User: The target is an SCP2 sterol-binding domain-containing protein: MQTIEQAVHRWDAESVTAAPDPFEPAFAADAVAQTFEVMVPARRGWKPAPAGTGERYRFRRTDGPESWTVEFTGDEVRLEPGGTGPVAVEAAGTASDLTLFLWQRLPATGLEVTGDPALLDHWFTLVPPA

The starting nanobody is: QVQLVESGGGSVQAGGSLRLSCAASGNIFNVFQMGWFRQGPGKEREGVASIVLRDGEPYYTDSVKGRFTISQDNAKNTIYLQMNSLKPEDTAMYFCAGLERKREKGEYIVKLKYWGRGTQVTVSS

Modelled complex:
């Protein structure tokens, strides 16, 4: 079974010699979902991270219908697939670009950002990288 | 209500191995992820390893990667931590912890909610 980590390591290896191919769209959409469902709890739960103050993010896929809304309050994380309503920041891109951003291979400038861009930078403080 | 019970702690010389177990009981339906924290003398509690119970995906802190292996036996609702190449720095009280994920009104609420009482691991030089 291929993991997100294996796919990102393949992308890293390709980047040494050429511009790598994006992740396949269906795989990338699943990877974004799995990042929120699995990696966010694992990283916040088992690594030091500050308590949430109500920070509310939306990540919107531009090459398909999915979006994800994630909110941090105290030690709780709230995840709403397809979430609606107001957010402090929205970051949009293809599912591949969202995956690459969440795994720190694409900077925020590679996404379409609306709302508070400083809060998007804060994401990796709330969800410490590996 | 969930109970987590650790076992397998003890004393060992540096370079040795130990295997910790954590058995979960009670209403475990909402326990999504289980794992281990440790707290050494004079240190803050830190995460060690975790595993997503549905699919077995493991996660490790850098200081134990390659030396420790987390695993599960879903039939027994138990996780294990195989600790190899132990160092004096691994000396700590090891706690099992469980991450609750509940679905409420279309949202998933995730919280690190359940804790065992801990088992002592002592590694002598």
């Amino acid at each position: 079974m291929q993991t997100i980590e294996q796919a990102v390591h393949r992308w890293d290896a390709e980047s040494v010699t050429a511009a790598p191919d994006p992740f396949e769209p269906a795989f990338a959409a699943d990877a974004v979902a799995q990042t929120f469902e699995v990696m966010v709890p694992a990283r916040r739960g088992w690594k030091p991270a500050p308590a949430g103050t109500g920070e509310r993010y939306r990540f919107r896929r531009t090459d398909g219908p999915e979006s994800w809304t994630v909110e941090f309050t105290g030690d709780e994380v709230r995840l709403e697939p397809g979430g609606t309503g107001p957010v402090a920041v929205e970051a949009a891109g293809t599912a591949s670009d969202l995956t690459l951003f969440l795994w720190q291979r694409l900077p925020a400038t590679g996404l379409e950002v609306t709302g508070d861009p400083a809060l998007l930078d804060h994401w990796f403080t709330l969800v410490p990288p590996a | 209500q969930v109970q987590l019970v650790e076992s397998g702690g003890g004393s060992v010389q540096a370079g040795g191995s130990l295997r910790l177990s954590c058995a979960a009981s009670g209403n475990i339906f909402n326990v999504f992820q289980m794992g281990w924290f440790r707290q050494g003398p004079g240190k803050e509690r830190e995460g060690v390893a975790s595993i997503v119970l549905r699919d077995g995906e493991p996660y490790y802190t850098d200081s134990v990667k390659g030396r420790f292996t987390i695993s599960q036996d879903n039939a027994k609702n138990t996780i294990y931590l195989q600790m190899n190449s132990l160092k004096p720095e691994d000396t700590a009280m090891y706690f099992c912890a469980g991450l609750e994920r509940k679905r409420e009104k279309g949202e998933y609420i995730v919280k690190l909610k359940y804790w065992g009482r801990g088992t002592q691991v002592t590694v002598s030089s």

Model: All structures and binding changes discussed here are computed predictions, not laboratory measurements.

User: Numbering each chain sequentially, is asparagine in place of the binder's Val110 harmful or helpful to the complex?

Model: Harmful, by prediction, so valine stays. This CDR3 residue rests against target Pro41 and forms a backbone hydrogen bond with target Val77. Asparagine keeps both interactions, so the contacts don't explain the loss.

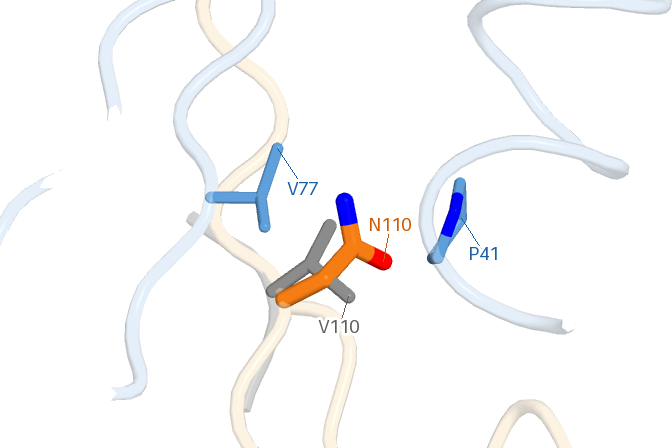
Asparagine (orange) in place of Val110 (gray), with target Pro41 and Val77 (blue). These views use one predicted model apiece and draw its polar contacts as dashes; some don't hold up in repeat predictions, and the text doesn't count them.

User: Does the mutant with methionine in place of Ser50 lose affinity?

Model: No, predicted affinity is preserved, though without a gain serine stays. Ser50, in CDR2, touches target Trp46, and the longer methionine also reaches target Ala42. Binder Thr61 gains contact with Trp46 while binder Trp36 and Phe37 lose theirs, so the changes may cancel.

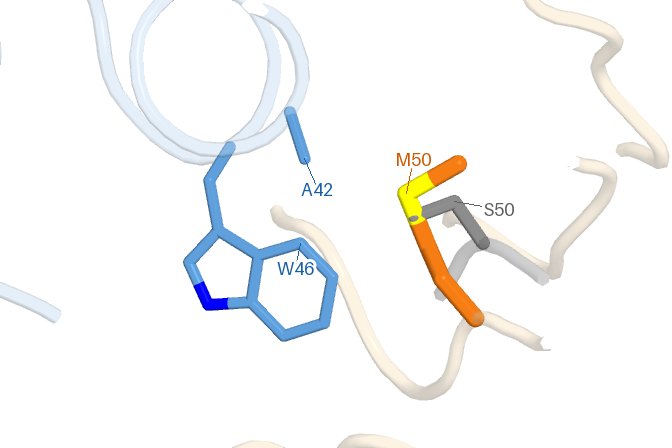
Methionine in place of Ser50, with target Ala42 and Trp46.

User: If built, would the mutant with asparagine in place of Ser50 beat the best design so far?

Model: Probably not; it is predicted to fall far short. Asparagine adds a hydrogen bond to target Trp46, but the backbones of binder Trp36 and Ala49 both lose theirs to that residue. The amide may disturb how the tryptophan sits against the framework.

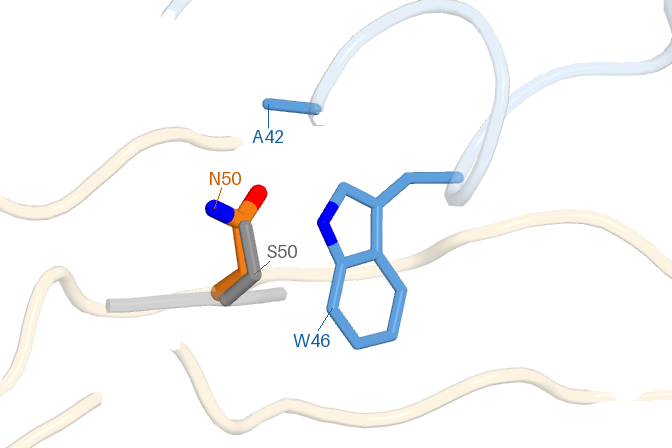
Asparagine in place of Ser50, with target Ala42 and Trp46.

User: Should serine in place of Gly35 go into the affinity-maturation round?

Model: No; it seems to undermine predicted binding severely. Gly35, in CDR1, only grazes target Trp46, and the mutant cannot be placed reliably on the target. Glycine may leave room that the bulky ring needs, but there are no trustworthy new contacts to confirm that.

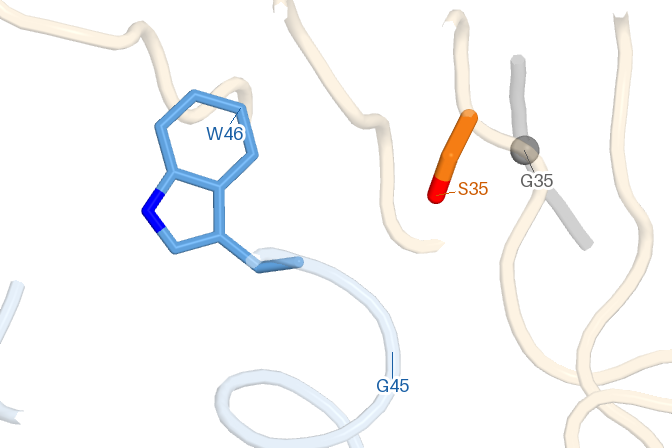
Serine in place of Gly35, with target Gly45 and Trp46.

User: Is threonine in place of Glu107 harmful or helpful?

Model: Helpful in the predictions, and this becomes the best design so far. Glu107, in CDR3, forms a salt bridge with target Arg78 but also lies against the negatively charged target Glu80. Neutral threonine gives up the bridge and still touches Glu80, suggesting that relief from repulsion outweighs the lost attraction.

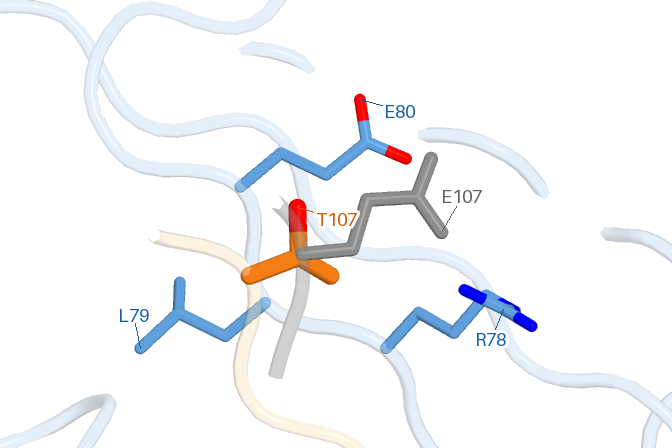
Threonine in place of Glu107, with target Arg78, Leu79 and Glu80.

User: With Thr107 carried forward, does alanine in place of Ile109 cost affinity?

Model: Yes, a great deal of predicted affinity is lost. Ile109, in CDR3, lies across Glu76 and Arg78 on a target strand, whereas alanine reaches only Glu76. Contacts also shift elsewhere, but isoleucine probably matters because it covers the hydrocarbon portions of those charged side chains.

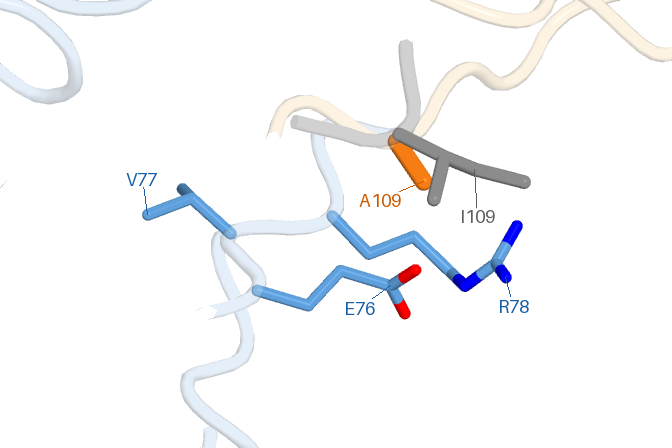
Alanine in place of Ile109, with target Glu76, Val77 and Arg78.

User: Would a mutant with histidine in place of Lys111 outdo the best design so far?

Model: Probably not; its computed binding is much weaker. This CDR3 residue trades contact with Asp75, in a target loop, for contact with the target's helical Pro41. A flexible, positive lysine may suit that acidic loop better, although no salt bridge is predicted.

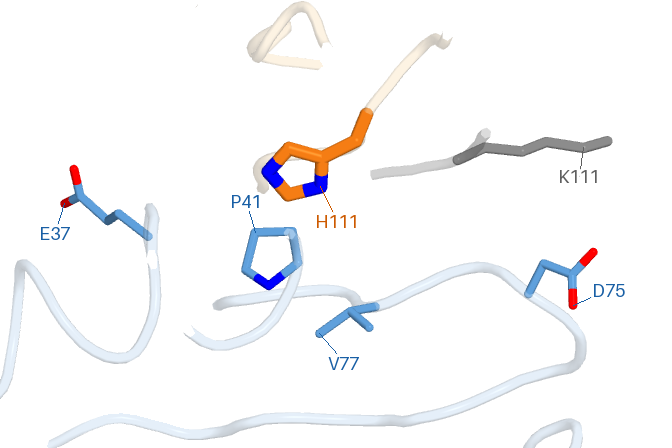
Histidine in place of Lys111, with target Glu37, Pro41, Asp75 and Val77.

User: Does histidine in place of Thr107 belong in affinity maturation?

Model: No; it is expected to weaken binding, so threonine stays. Histidine keeps the contact with target Glu80 and adds target Arg78. Among other shifts, binder Tyr59 leaves target Ala42 and binder Tyr108 leaves target Glu37. Accommodating the ring may cost more than its added contact returns.

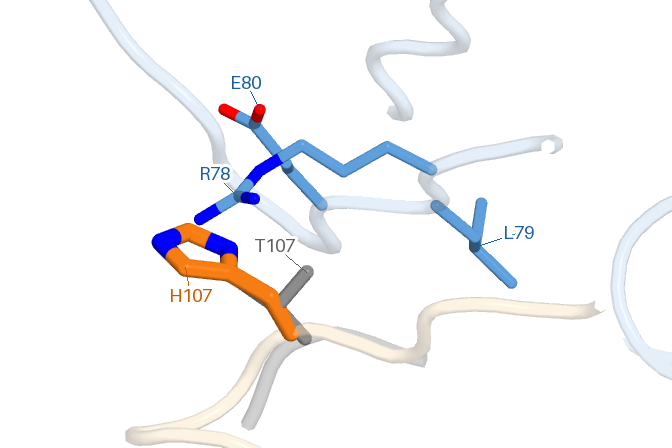
Histidine in place of Thr107, with target Arg78, Leu79 and Glu80.

User: Does isoleucine in place of Phe32 harm or help the complex?

Model: Neither; the prediction is roughly neutral, and phenylalanine stays. Phe32, in CDR1, leans on target Val38, while isoleucine only brushes target Glu37. Gains elsewhere may compensate, including a salt bridge from binder Arg101 to Glu37 that replaces a hydrogen bond.

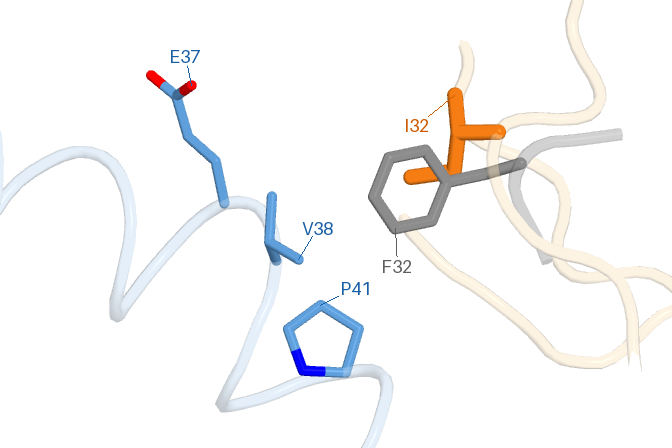
Isoleucine in place of Phe32, with target Glu37, Val38 and Pro41.

User: Does the mutant with threonine in place of Ser50 lose affinity?

Model: No, modelled affinity is about the same, and serine stays. Threonine still touches target Trp46, but the binder shifts. Its Trp36 loses a hydrogen bond to Trp46 while its Gly47 gains a backbone one, which may be an even trade.

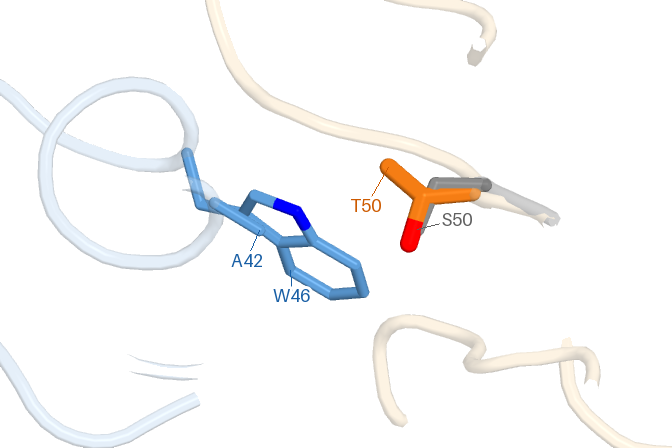
Threonine in place of Ser50, with target Ala42 and Trp46 and the old binder laid onto the new pose.

User: Assuming it were built, would the mutant with glutamate in place of Leu99 beat the best design so far?

Model: Probably not; it is expected to fall short. Both side chains reach from CDR3 to target Pro41 and Trp46. Those surfaces are largely nonpolar, so the likely cost is pulling a charge out of water without giving it a partner.

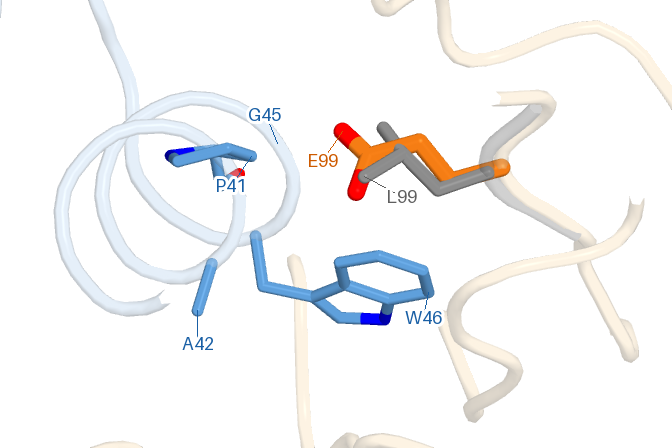
Glutamate in place of Leu99, with target Pro41, Ala42, Gly45 and Trp46.

User: Should serine in place of Val110 go into the maturation round?

Model: Yes; it seems to boost predicted binding, and it joins Thr107 in the best design so far. Serine keeps valine's contact with target Pro41 and its backbone bond to target Val77. Binder Lys111 gains contact with target Glu76, but that also happens in mutants that fare worse, so the cause is unclear.

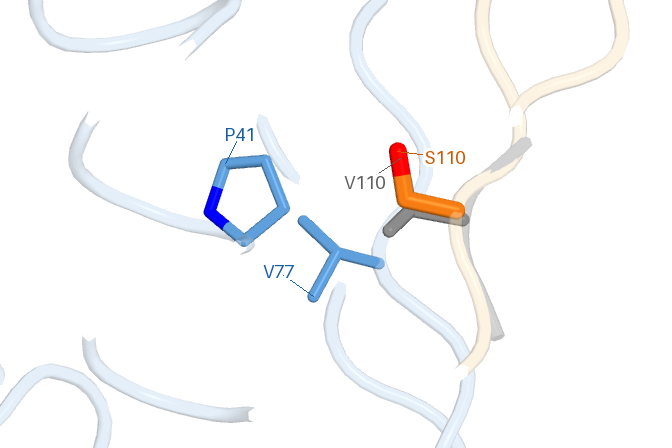
Serine in place of Val110, with target Pro41 and Val77.

User: Is tyrosine in place of that new Ser110 harmful or helpful?

Model: Helpful, as modelled, so tyrosine is carried forward. It retains serine's interactions, lays its side chain against target Glu37 and Val77, and hydrogen-bonds to the Glu37 backbone, which binder Arg101 stops doing. The gain plausibly comes from a ring that spans the target's helix and strand, tipped with a hydroxyl that finds a partner.

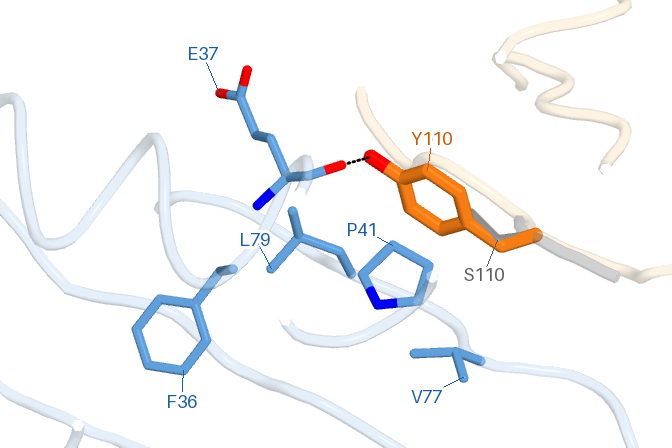
Tyrosine in place of Ser110, with target Phe36, Glu37, Pro41, Val77 and Leu79.

User: Is affinity lost with isoleucine in place of Leu112?

Model: No, computed affinity holds level, and the best design so far is unchanged. Both side chains sit against target Gly45 and Trp46. They share size and hydrophobicity, and this CDR3 position appears indifferent to the change in branching.

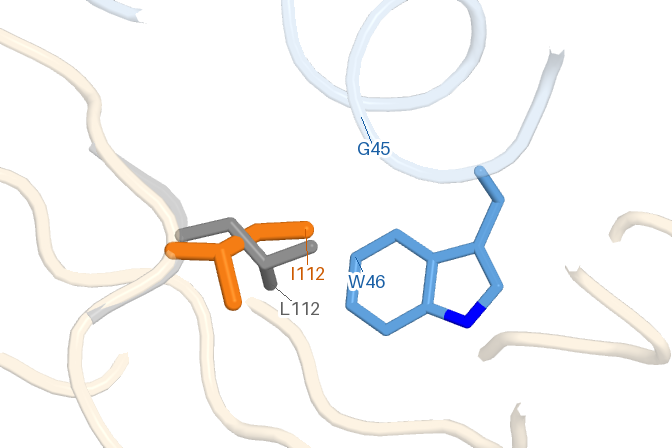
Isoleucine in place of Leu112, with target Gly45 and Trp46.

User: Would a mutant with both methionine in place of Leu99 and isoleucine in place of Leu112 beat the best design so far?

Model: Most likely, yes; predicted binding improves, and both mutations are kept. Like the leucines, Met99 touches target Pro41 and Trp46, and Ile112 touches target Gly45 and Trp46. Nearby, binder Phe32 now reaches Pro41, binder Tyr59 meets target Ala42, and binder Gln33 hydrogen-bonds to the Ala42 backbone. Since Ile112 alone is neutral, flexible methionine probably helps the helix settle in, by itself or together with isoleucine.

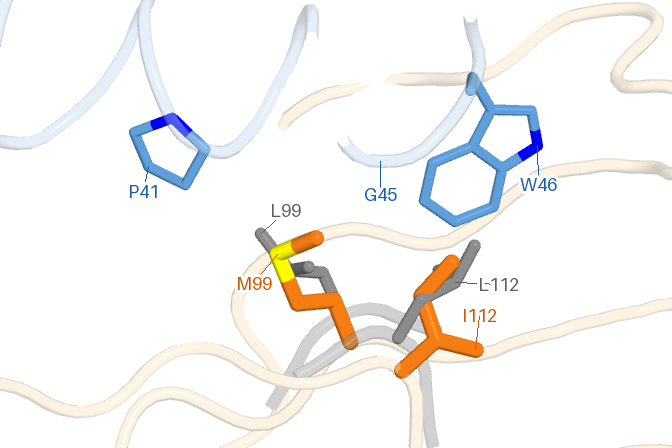
Methionine in place of Leu99 and isoleucine in place of Leu112, with target Pro41, Gly45 and Trp46.

User: Which design is best overall?

Model: The one carrying Met99, Thr107, Tyr110 and Ile112. Its interface is confidently modelled, and it is predicted to bind far better than the starting nanobody: QVQLVESGGGSVQAGGSLRLSCAASGNIFNVFQMGWFRQGPGKEREGVASIVLRDGEPYYTDSVKGRFTISQDNAKNTIYLQMNSLKPEDTAMYFCAGMERKREKGTYIYKIKYWGRGTQVTVSS

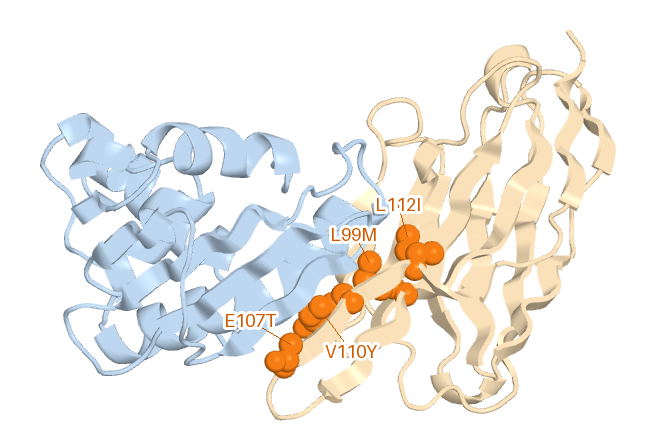
The final complex, with the target pale blue, the binder pale orange and the side chains that differ from the start as orange spheres.

User: What does this target want from a binder?

Model: The predictions favor holding two neighboring surfaces. One is the target's helical stretch around Pro41 and Trp46. It suits hydrophobic side chains at binder positions 99 and 112, with methionine at 99 alongside isoleucine at 112 doing best. Binder Gln33 and Phe37 and the backbones of Trp36 and Ala49 also surround the target's tryptophan. Glycine is preferred over serine at 35, while position 50 accepts serine, threonine or methionine, and 32 accepts phenylalanine or isoleucine.

The other is the target strand from Glu76 to Pro81, which pairs with the backbone of binder residues 108 and 110. Here the predictions favor small, neutral threonine at 107, bulky isoleucine at 109, lysine at 111, and tyrosine at 110 to link strand and helix.

They most strongly disfavor serine at 35, asparagine at 50, alanine at 109 and histidine at 111. Glutamate at 99 or 107, histidine at 107 and asparagine at 110 are also expected to weaken binding.